The target is an archaeal RNA-binding protein.

Target sequence: MPMKRYYARKDYIVKLKKSIPELFQTLIPKKGKVEIGKKNDNLFIIIDGEILFFEYNGEYIPTLKAIMKLGIEIDKKYVTVDRGAIPHITSGADIMRPGVVDYDKRIKKGEIVIVKEENYGKPIAIGKALWNGEEFENKKKGKCVKNLHYVGDKIWKL

Starting minibinder: DEKDVPKYFSRFYAAYLQGDEEKAKKILDAVPTKKEVIAELKTYAKAFGDKDLEKLLEKYENQ

The predicted pose of the binder on its target:
Amino acid sequence: MPMKRYYARKDYIVKLKKSIPELFQTLIPKKGKVEIGKKNDNLFIIIDGEILFFEYNGEYIPTLKAIMKLGIEIDKKYVTVDRGAIPHITSGADIMRPGVVDYDKRIKKGEIVIVKEENYGKPIAIGKALWNGEEFENKKKGKCVKNLHYVGDKIWKL
Amino acid sequence: DEKDVPKYFSRFYAAYLQGDEEKAKKILDAVPTKKEVIAELKTYAKAFGDKDLEKLLEKYENQ
């Protein structure tokens, strides 16, 4: 079934902008074409014909397309994974601590994090931190980031 | 699934990111939906400005 789309009202756009990290707020236009897309029980925010955010448990999560649209080097709120982890993460696996080779020590539990791979520094997933930054330093095993969205998943293509 | 384009896209991209060009080519050569997977990868590479991936995909498309 095709996605049902309609333009967002101004009050919705104001609330949306306040609900996302400051870094991504520049992607929300002051005027014009913010669309809400609905498919099944899933809600998407569409800007310039691209899905830039999706709703997850009452939060708006940026997509990988949103990360790329910012066009900035990812040096905050990131977790970098080794080569062996890449195929698991691009198949939807959560991020396990042994696969993590670098991270932003300022991460707080519950924050949205960008999962990068170690070879080229490309973002491959968007996740939710299950740990604070100090836990990455002190723990050597366990699930540390929940995988919410990855390269090639069902929301990758409209 | 022969029409599972997102699955083969993800497998190819993972191999590419691992630096394993031979494995990436094998994945594309083995899929019945090679044309669709290449088209999807080109859209991704263009949108993100990944010129190295664009060049690699052009190479595989012409084989």

All structures and binding outcomes here are predictions, with no measurements behind them.

Q: What would you expect from Ala47→Glu and Phe48→Met in the binder's third helix? Ala47 has no steady target contact, and Phe48 packs on target Met68 and Trp156.

A: Expect stronger binding, probably; this mutant becomes the reference. Met48 keeps the Met68 contact, while Glu47 lies near the target's like-charged Glu50. These contacts do not explain the gain.

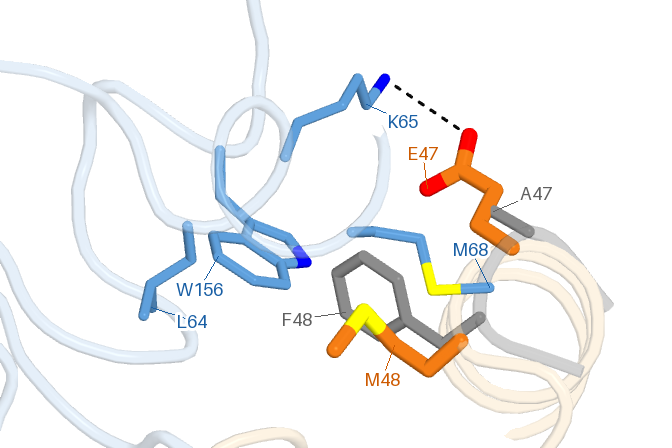
Phe48→Met and Ala47→Glu beside target Lys65, Met68 and Trp156, with old side chains gray, new ones orange and target residues blue. In every panel, a dashed line is a polar contact in that particular model; the text counts only contacts that most of the models share.

Q: Should Gln18→Ile boost binding? In the first helix, Gln18 hydrogen-bonds to the backbone of target Arg83 and rests on Pro87.

A: No, expect a decline, so Gln18 stays. Isoleucine still meets Pro87 but cannot form the hydrogen bond, the likely cost. Binder Ala14 also loses target Ile86.

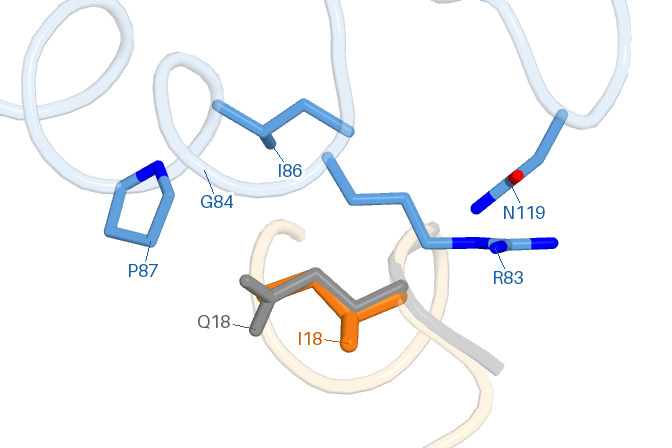
Gln18→Ile beside target Arg83, Ile86 and Pro87.

Q: Does Pro6→Leu strengthen the binder's hold? Pro6, early in the first helix, lies against target Lys157.

A: Yes, predicted binding strengthens, and Leu6 joins the reference. It reaches target Trp156, perhaps because a longer hydrophobic side chain covers more of this surface.

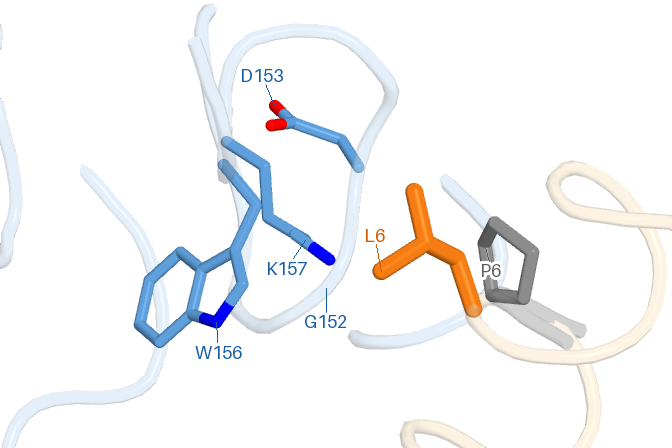
Pro6→Leu beside target Trp156 and Lys157.

Q: How would Lys55→Ala change the interaction? Lys55, in the fourth helix, has no lasting target contact.

A: It likely wouldn't, and the reference stands. Alanine is also out of contact.

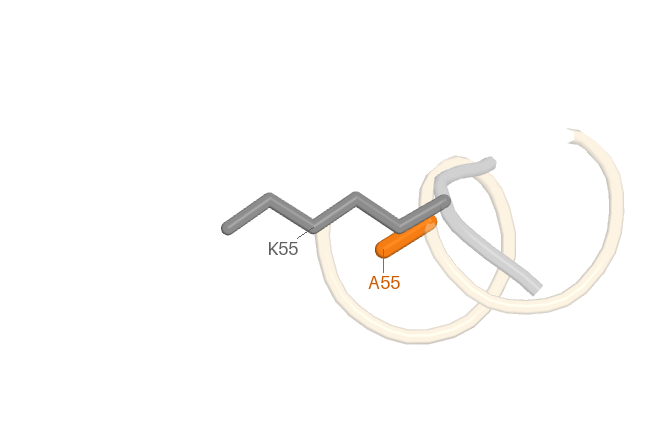
Lys55→Ala, with no target residue close enough to draw.

Q: Is the binder improved by Leu41→Ser, Tyr44→Ser, Lys55→Ala and Leu57→Ala? Of these third- and fourth-helix residues, only Tyr44 contacts the target, at Trp156.

A: It appears so in the prediction, and all four enter the reference. Ser44 hydrogen-bonds to Trp156 while still packing there. Binder Leu6 gains target Lys157, and binder Ser10 regains packing and a hydrogen bond at target Thr90. A smaller residue at 44 may let the binder settle better, but its contribution is not isolated.

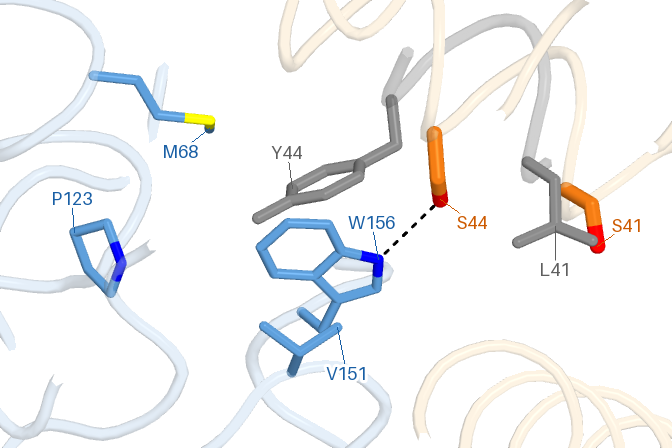
Tyr44→Ser and Leu41→Ser near target Met68, Val151 and Trp156.

Q: Do Leu6→Phe, Ser10→Thr, Tyr16→Lys and Glu47→Arg strengthen binding? On the target, Leu6 meets Lys157, Ser10 bonds to Thr90's backbone, Tyr16 grazes Tyr120, and Glu47 now forms a salt bridge with Lys65.

A: No, predicted binding gets far weaker, and the reference stays. Phe6 adds target Trp156, but Thr10 lacks the hydrogen bond and Arg47 puts positive charge beside Lys65. Binder Phe9 also loses target Gly152 and Trp156. Repulsion and disturbed packing may both contribute.

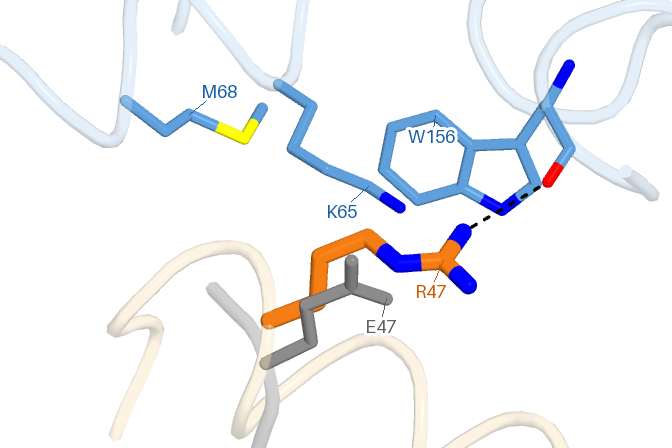
Glu47→Arg beside target Lys65, Met68 and Trp156.

Q: What would you expect from Gln18→Ile with Ile27→Ala? Gln18 bonds to target Arg83, while Ile27, in the second helix, has no steady target contact.

A: Expect weaker binding, likely; neither is kept. Ile18 packs on Arg83 and Pro87, again suggesting that packing cannot replace the hydrogen bond.

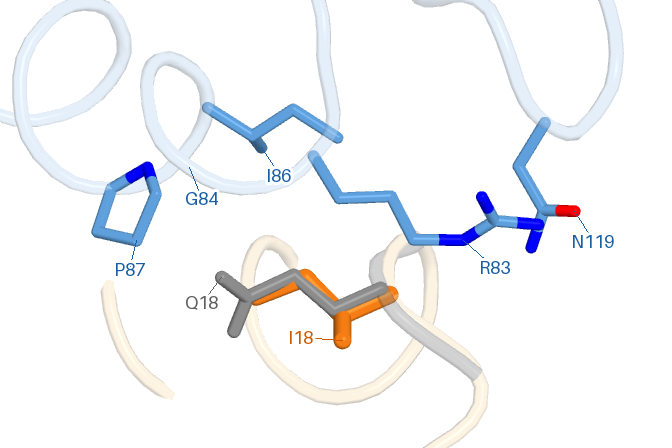
Gln18→Ile near target Arg83 and Pro87.

Q: Should Ala30→Glu and Glu47→Leu boost binding? Ala30, in the second helix, is off the interface, and Glu47 pairs with target Lys65.

A: No, expect little difference, so the reference holds. Leu47 lies against target Lys65, Met68 and Trp156, while binder Phe9 loses Trp156. The new packing may offset the lost salt bridge.

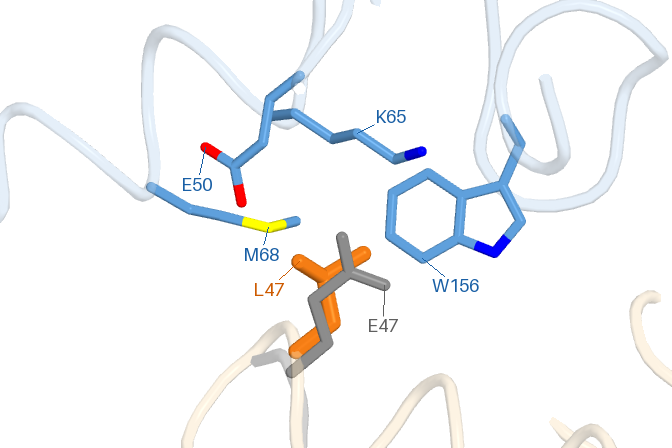
Glu47→Leu beside target Glu50, Lys65, Met68 and Trp156.

Q: Does Arg11→Lys strengthen the hold? Arg11 is in the first helix, without steady target contact.

A: No, predicted binding stays roughly where it was, and Arg11 remains. Lysine keeps the charge and likewise finds no partner.

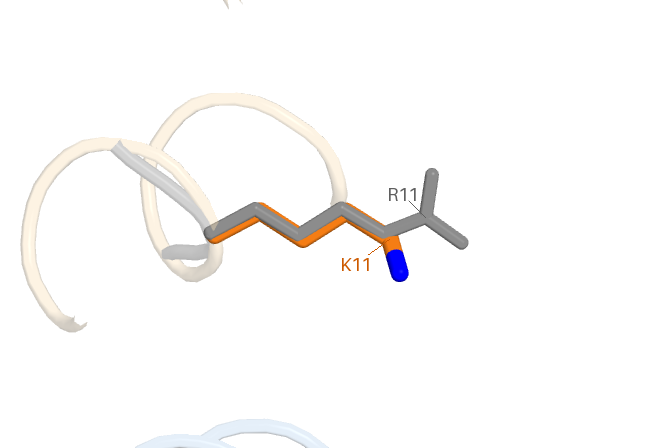
Arg11→Lys, with no target residue within drawing range.

Q: How would Phe9→Leu, Lys23→Glu, Ser44→Ile and Asp50→Tyr change the interaction? Phe9 covers target Val151, Gly152 and Trp156, and Lys23 brushes Pro87. Ser44 bonds to Trp156, and Asp50, in a loop, pairs with target Lys122.

A: They are predicted to weaken it greatly, and are dropped. Leu9 retains only Trp156. Ile44 and Tyr50 find new packing, but the hydrogen bond and salt bridge at those positions disappear, as does binder Ser10's bond to target Thr90. Added bulk seems a poor trade for these losses.

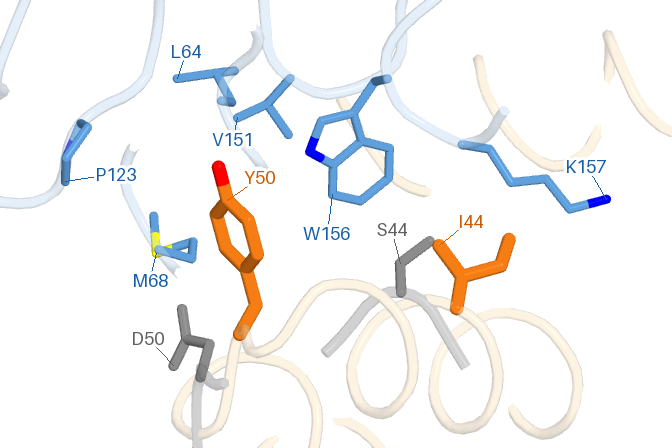
Asp50→Tyr and Ser44→Ile near target Met68, Val151, Trp156 and Lys157, with the old binder laid onto the new pose.

Q: Is the binder improved by Gln18→Met and Glu47→Leu? The old residues bond to target Arg83 and Lys65, respectively.

A: It appears not; predicted binding worsens, and the reference stays. Met18 adds target Ile86 but loses the hydrogen bond, and Leu47 trades its salt bridge for packing. Since Leu47 was tolerated earlier, position 18 is the likelier cause.

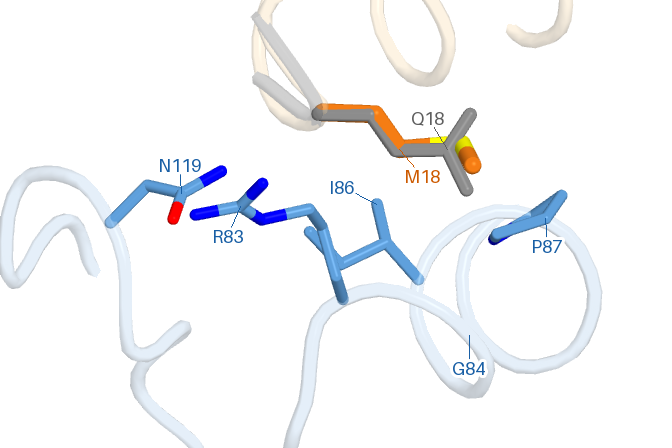
Gln18→Met beside target Arg83, Ile86 and Pro87.

Q: Do Leu6→Ala, Phe9→Tyr, Ala14→Val and Glu47→Pro strengthen binding? On the target, Leu6 meets Lys157, Phe9 the Val151 patch, Ala14 both Ile86 and Pro87, and Glu47 Lys65.

A: No, predicted binding is much weaker, and none is kept. The mutant has no reliable placement on the target. Proline could disrupt the third helix, and Tyr9 or Val14 could crowd the interface.

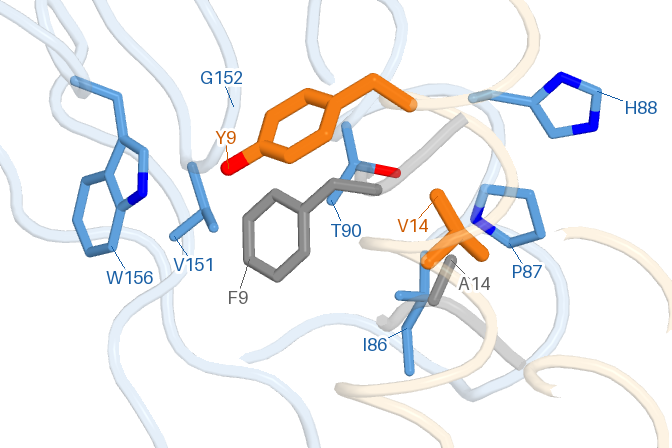
Phe9→Tyr and Ala14→Val near target Ile86, Pro87, Val151 and Trp156, laid onto the reference pose.

Q: What would you expect from Leu17→Gln, Gly19→Arg, Lys23→Glu and Glu47→Asp? Leu17, in the first helix, nestles among target Ile86, Glu117 and Tyr120, its backbone bonding to Asn119. Gly19 skims target Asn119 and Tyr120, Lys23 brushes Pro87, and Glu47 pairs with Lys65.

A: Expect far weaker binding; the reference stands. No convincing complex emerges. Polar glutamine may suit leucine's niche poorly, though any of the changes could contribute.

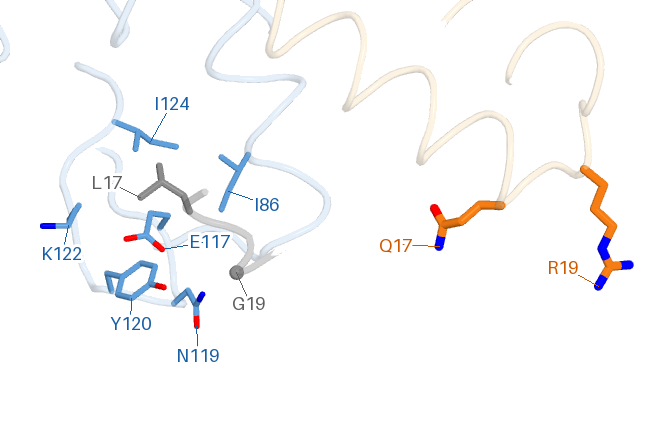
Leu17→Gln and Gly19→Arg near target Ile86, Glu117, Asn119 and Tyr120, laid onto the reference pose.

Q: Should Tyr16→Trp and Leu17→Lys boost binding? Tyr16 grazes target Tyr120, and Leu17 fills the niche beside it.

A: No, expect a steep decline; both are discarded. The binder's placement becomes uncertain. Burying lysine's charge may be costly even with target Glu117 nearby, although Trp16 could share the blame.

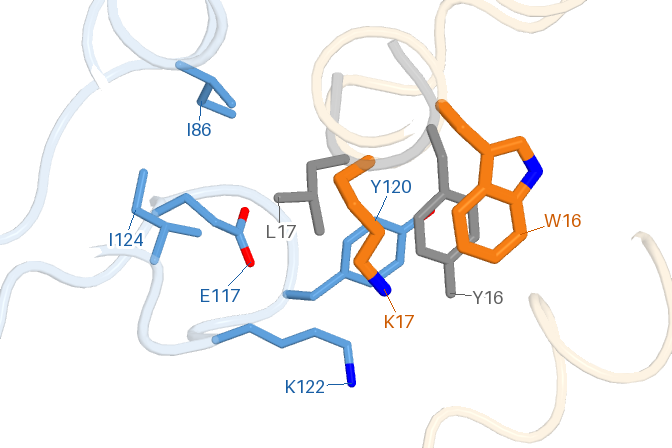
Leu17→Lys and Tyr16→Trp near target Ile86, Glu117 and Tyr120, laid onto the reference pose.

Q: Does Leu17→Ile, in that niche by target Ile86 and Tyr120, strengthen the hold?

A: No, predicted binding gets weaker, so Leu17 stays. Isoleucine keeps leucine's contacts and adds target Lys122, but binder Ser10's hydrogen bond moves from target Thr90 to Gly152. Branching close to the backbone may nudge the helix, suggesting that shape matters as well as hydrophobicity.

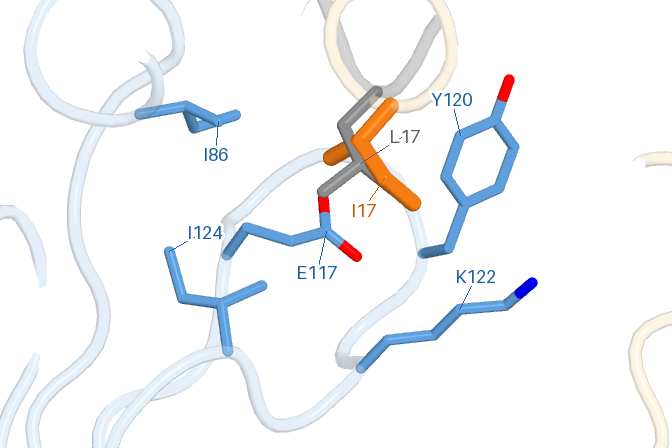
Leu17→Ile among target Ile86, Glu117, Tyr120 and Lys122.

Q: How would Leu6→Ala and Leu17→Arg change the interaction? These leucines rest on target Lys157 and in the Ile86 niche, respectively.

A: They are predicted to weaken it sharply, leaving the reference in place. Ala6 only skims the target. Arg17 forms a salt bridge with target Glu117, but loses Tyr120 and lies against positive Lys122. The bridge apparently cannot repay the combined costs.

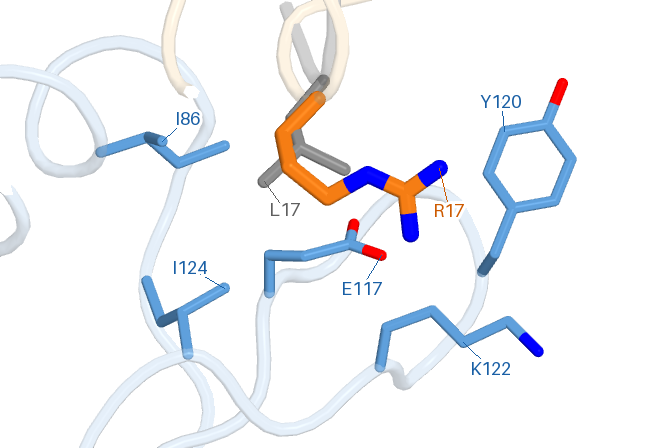
Leu17→Arg among target Ile86, Glu117, Tyr120, Lys122 and Ile124.

Q: Is the binder improved by Phe9→Arg, Ser10→Glu, Leu17→Lys and Met48→Phe? These positions meet target Val151, Thr90, Ile86 and Met68, respectively.

A: It appears not; predicted binding worsens greatly, and none is adopted. No dependable pose is found, plausibly because charges now occupy closely packed sites along the first helix.

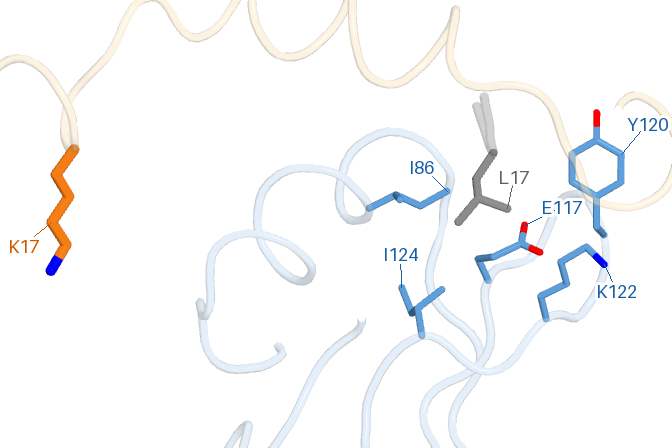
Leu17→Lys near target Ile86, Glu117 and Tyr120, laid onto the reference pose.

Q: Do Ser10→Gln, Gln18→Leu, Lys23→Leu and Glu47→Pro strengthen binding? Ser10 and Gln18 bond to the target backbone at Thr90 and Arg83, Lys23 brushes Pro87, and Glu47 pairs with Lys65.

A: No, predicted binding falls steeply, and the reference holds. The model cannot place this mutant with confidence. Leu18 cannot make glutamine's bond, Gln10 may be too long, and proline may distort its helix.

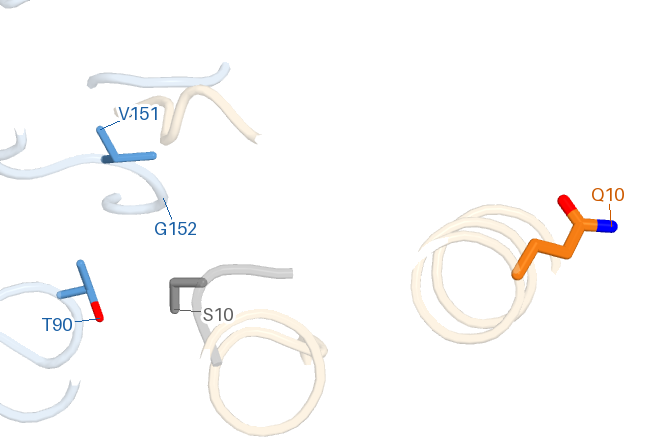
Ser10→Gln near target Thr90, Val151 and Gly152, laid onto the reference pose.

Q: What would you expect from Tyr16→Trp, Leu17→Phe, Ser44→Glu and Glu47→Ser? The first pair flanks target Tyr120, Ser44 bonds to target Trp156, and Glu47 pairs with Lys65.

A: Expect much weaker binding; these are not kept. No trustworthy pose results. Larger rings may overfill the niche while the third helix gives up polar contacts, but the effects cannot be separated.

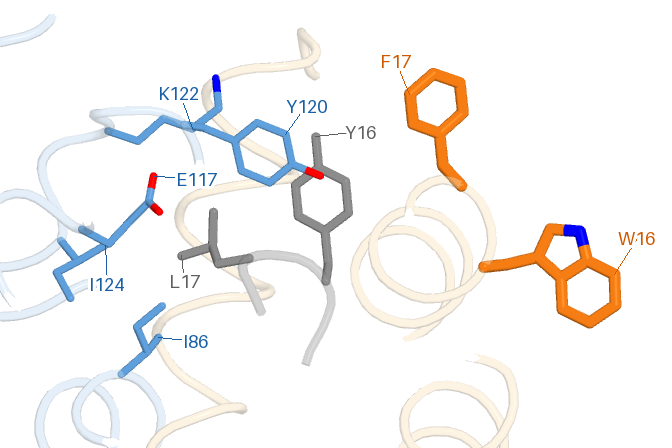
Leu17→Phe and Tyr16→Trp near target Ile86, Glu117 and Tyr120, laid onto the reference pose.

The best design carries Pro6→Leu, Leu41→Ser, Tyr44→Ser, Ala47→Glu, Phe48→Met, Lys55→Ala and Leu57→Ala. It is predicted to bind far better than the start, with a confidently modelled interface.

Final sequence: DEKDVLKYFSRFYAAYLQGDEEKAKKILDAVPTKKEVIAESKTSAKEMGDKDLEALAEKYENQ

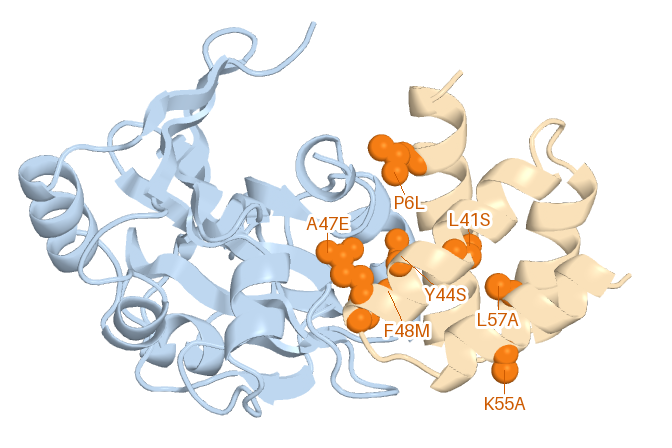
The final complex, with the target pale blue, the binder pale orange and side chains that differ from the start as orange spheres.

For this target, the predictions favor a first helix with well-fitted hydrophobic side chains: Leu6 against target Lys157, Phe9 and Tyr13 by Val151, small Ala14 against Ile86 and Pro87, and Leu17 between Ile86 and Tyr120. They also favor binder Ser10 and Gln18 hydrogen-bonding to the target backbone at Thr90 and Arg83. Only positions 6, 17 and 18 among these were changed alone.

In the third helix, the favored design places small, polar Ser44 and flexible Met48 against target Trp156. Binder Glu40, Glu47 and Asp50 pair with target Lys157, Lys65 and Lys122, although leucine seems tolerated at 47.

The predictions argue against replacing binder Leu17, even with isoleucine, and against hydrophobic residues at 18. More tentatively, since these came with other changes, they disfavor larger residues at 10, charge at 9, and arginine or proline at 47.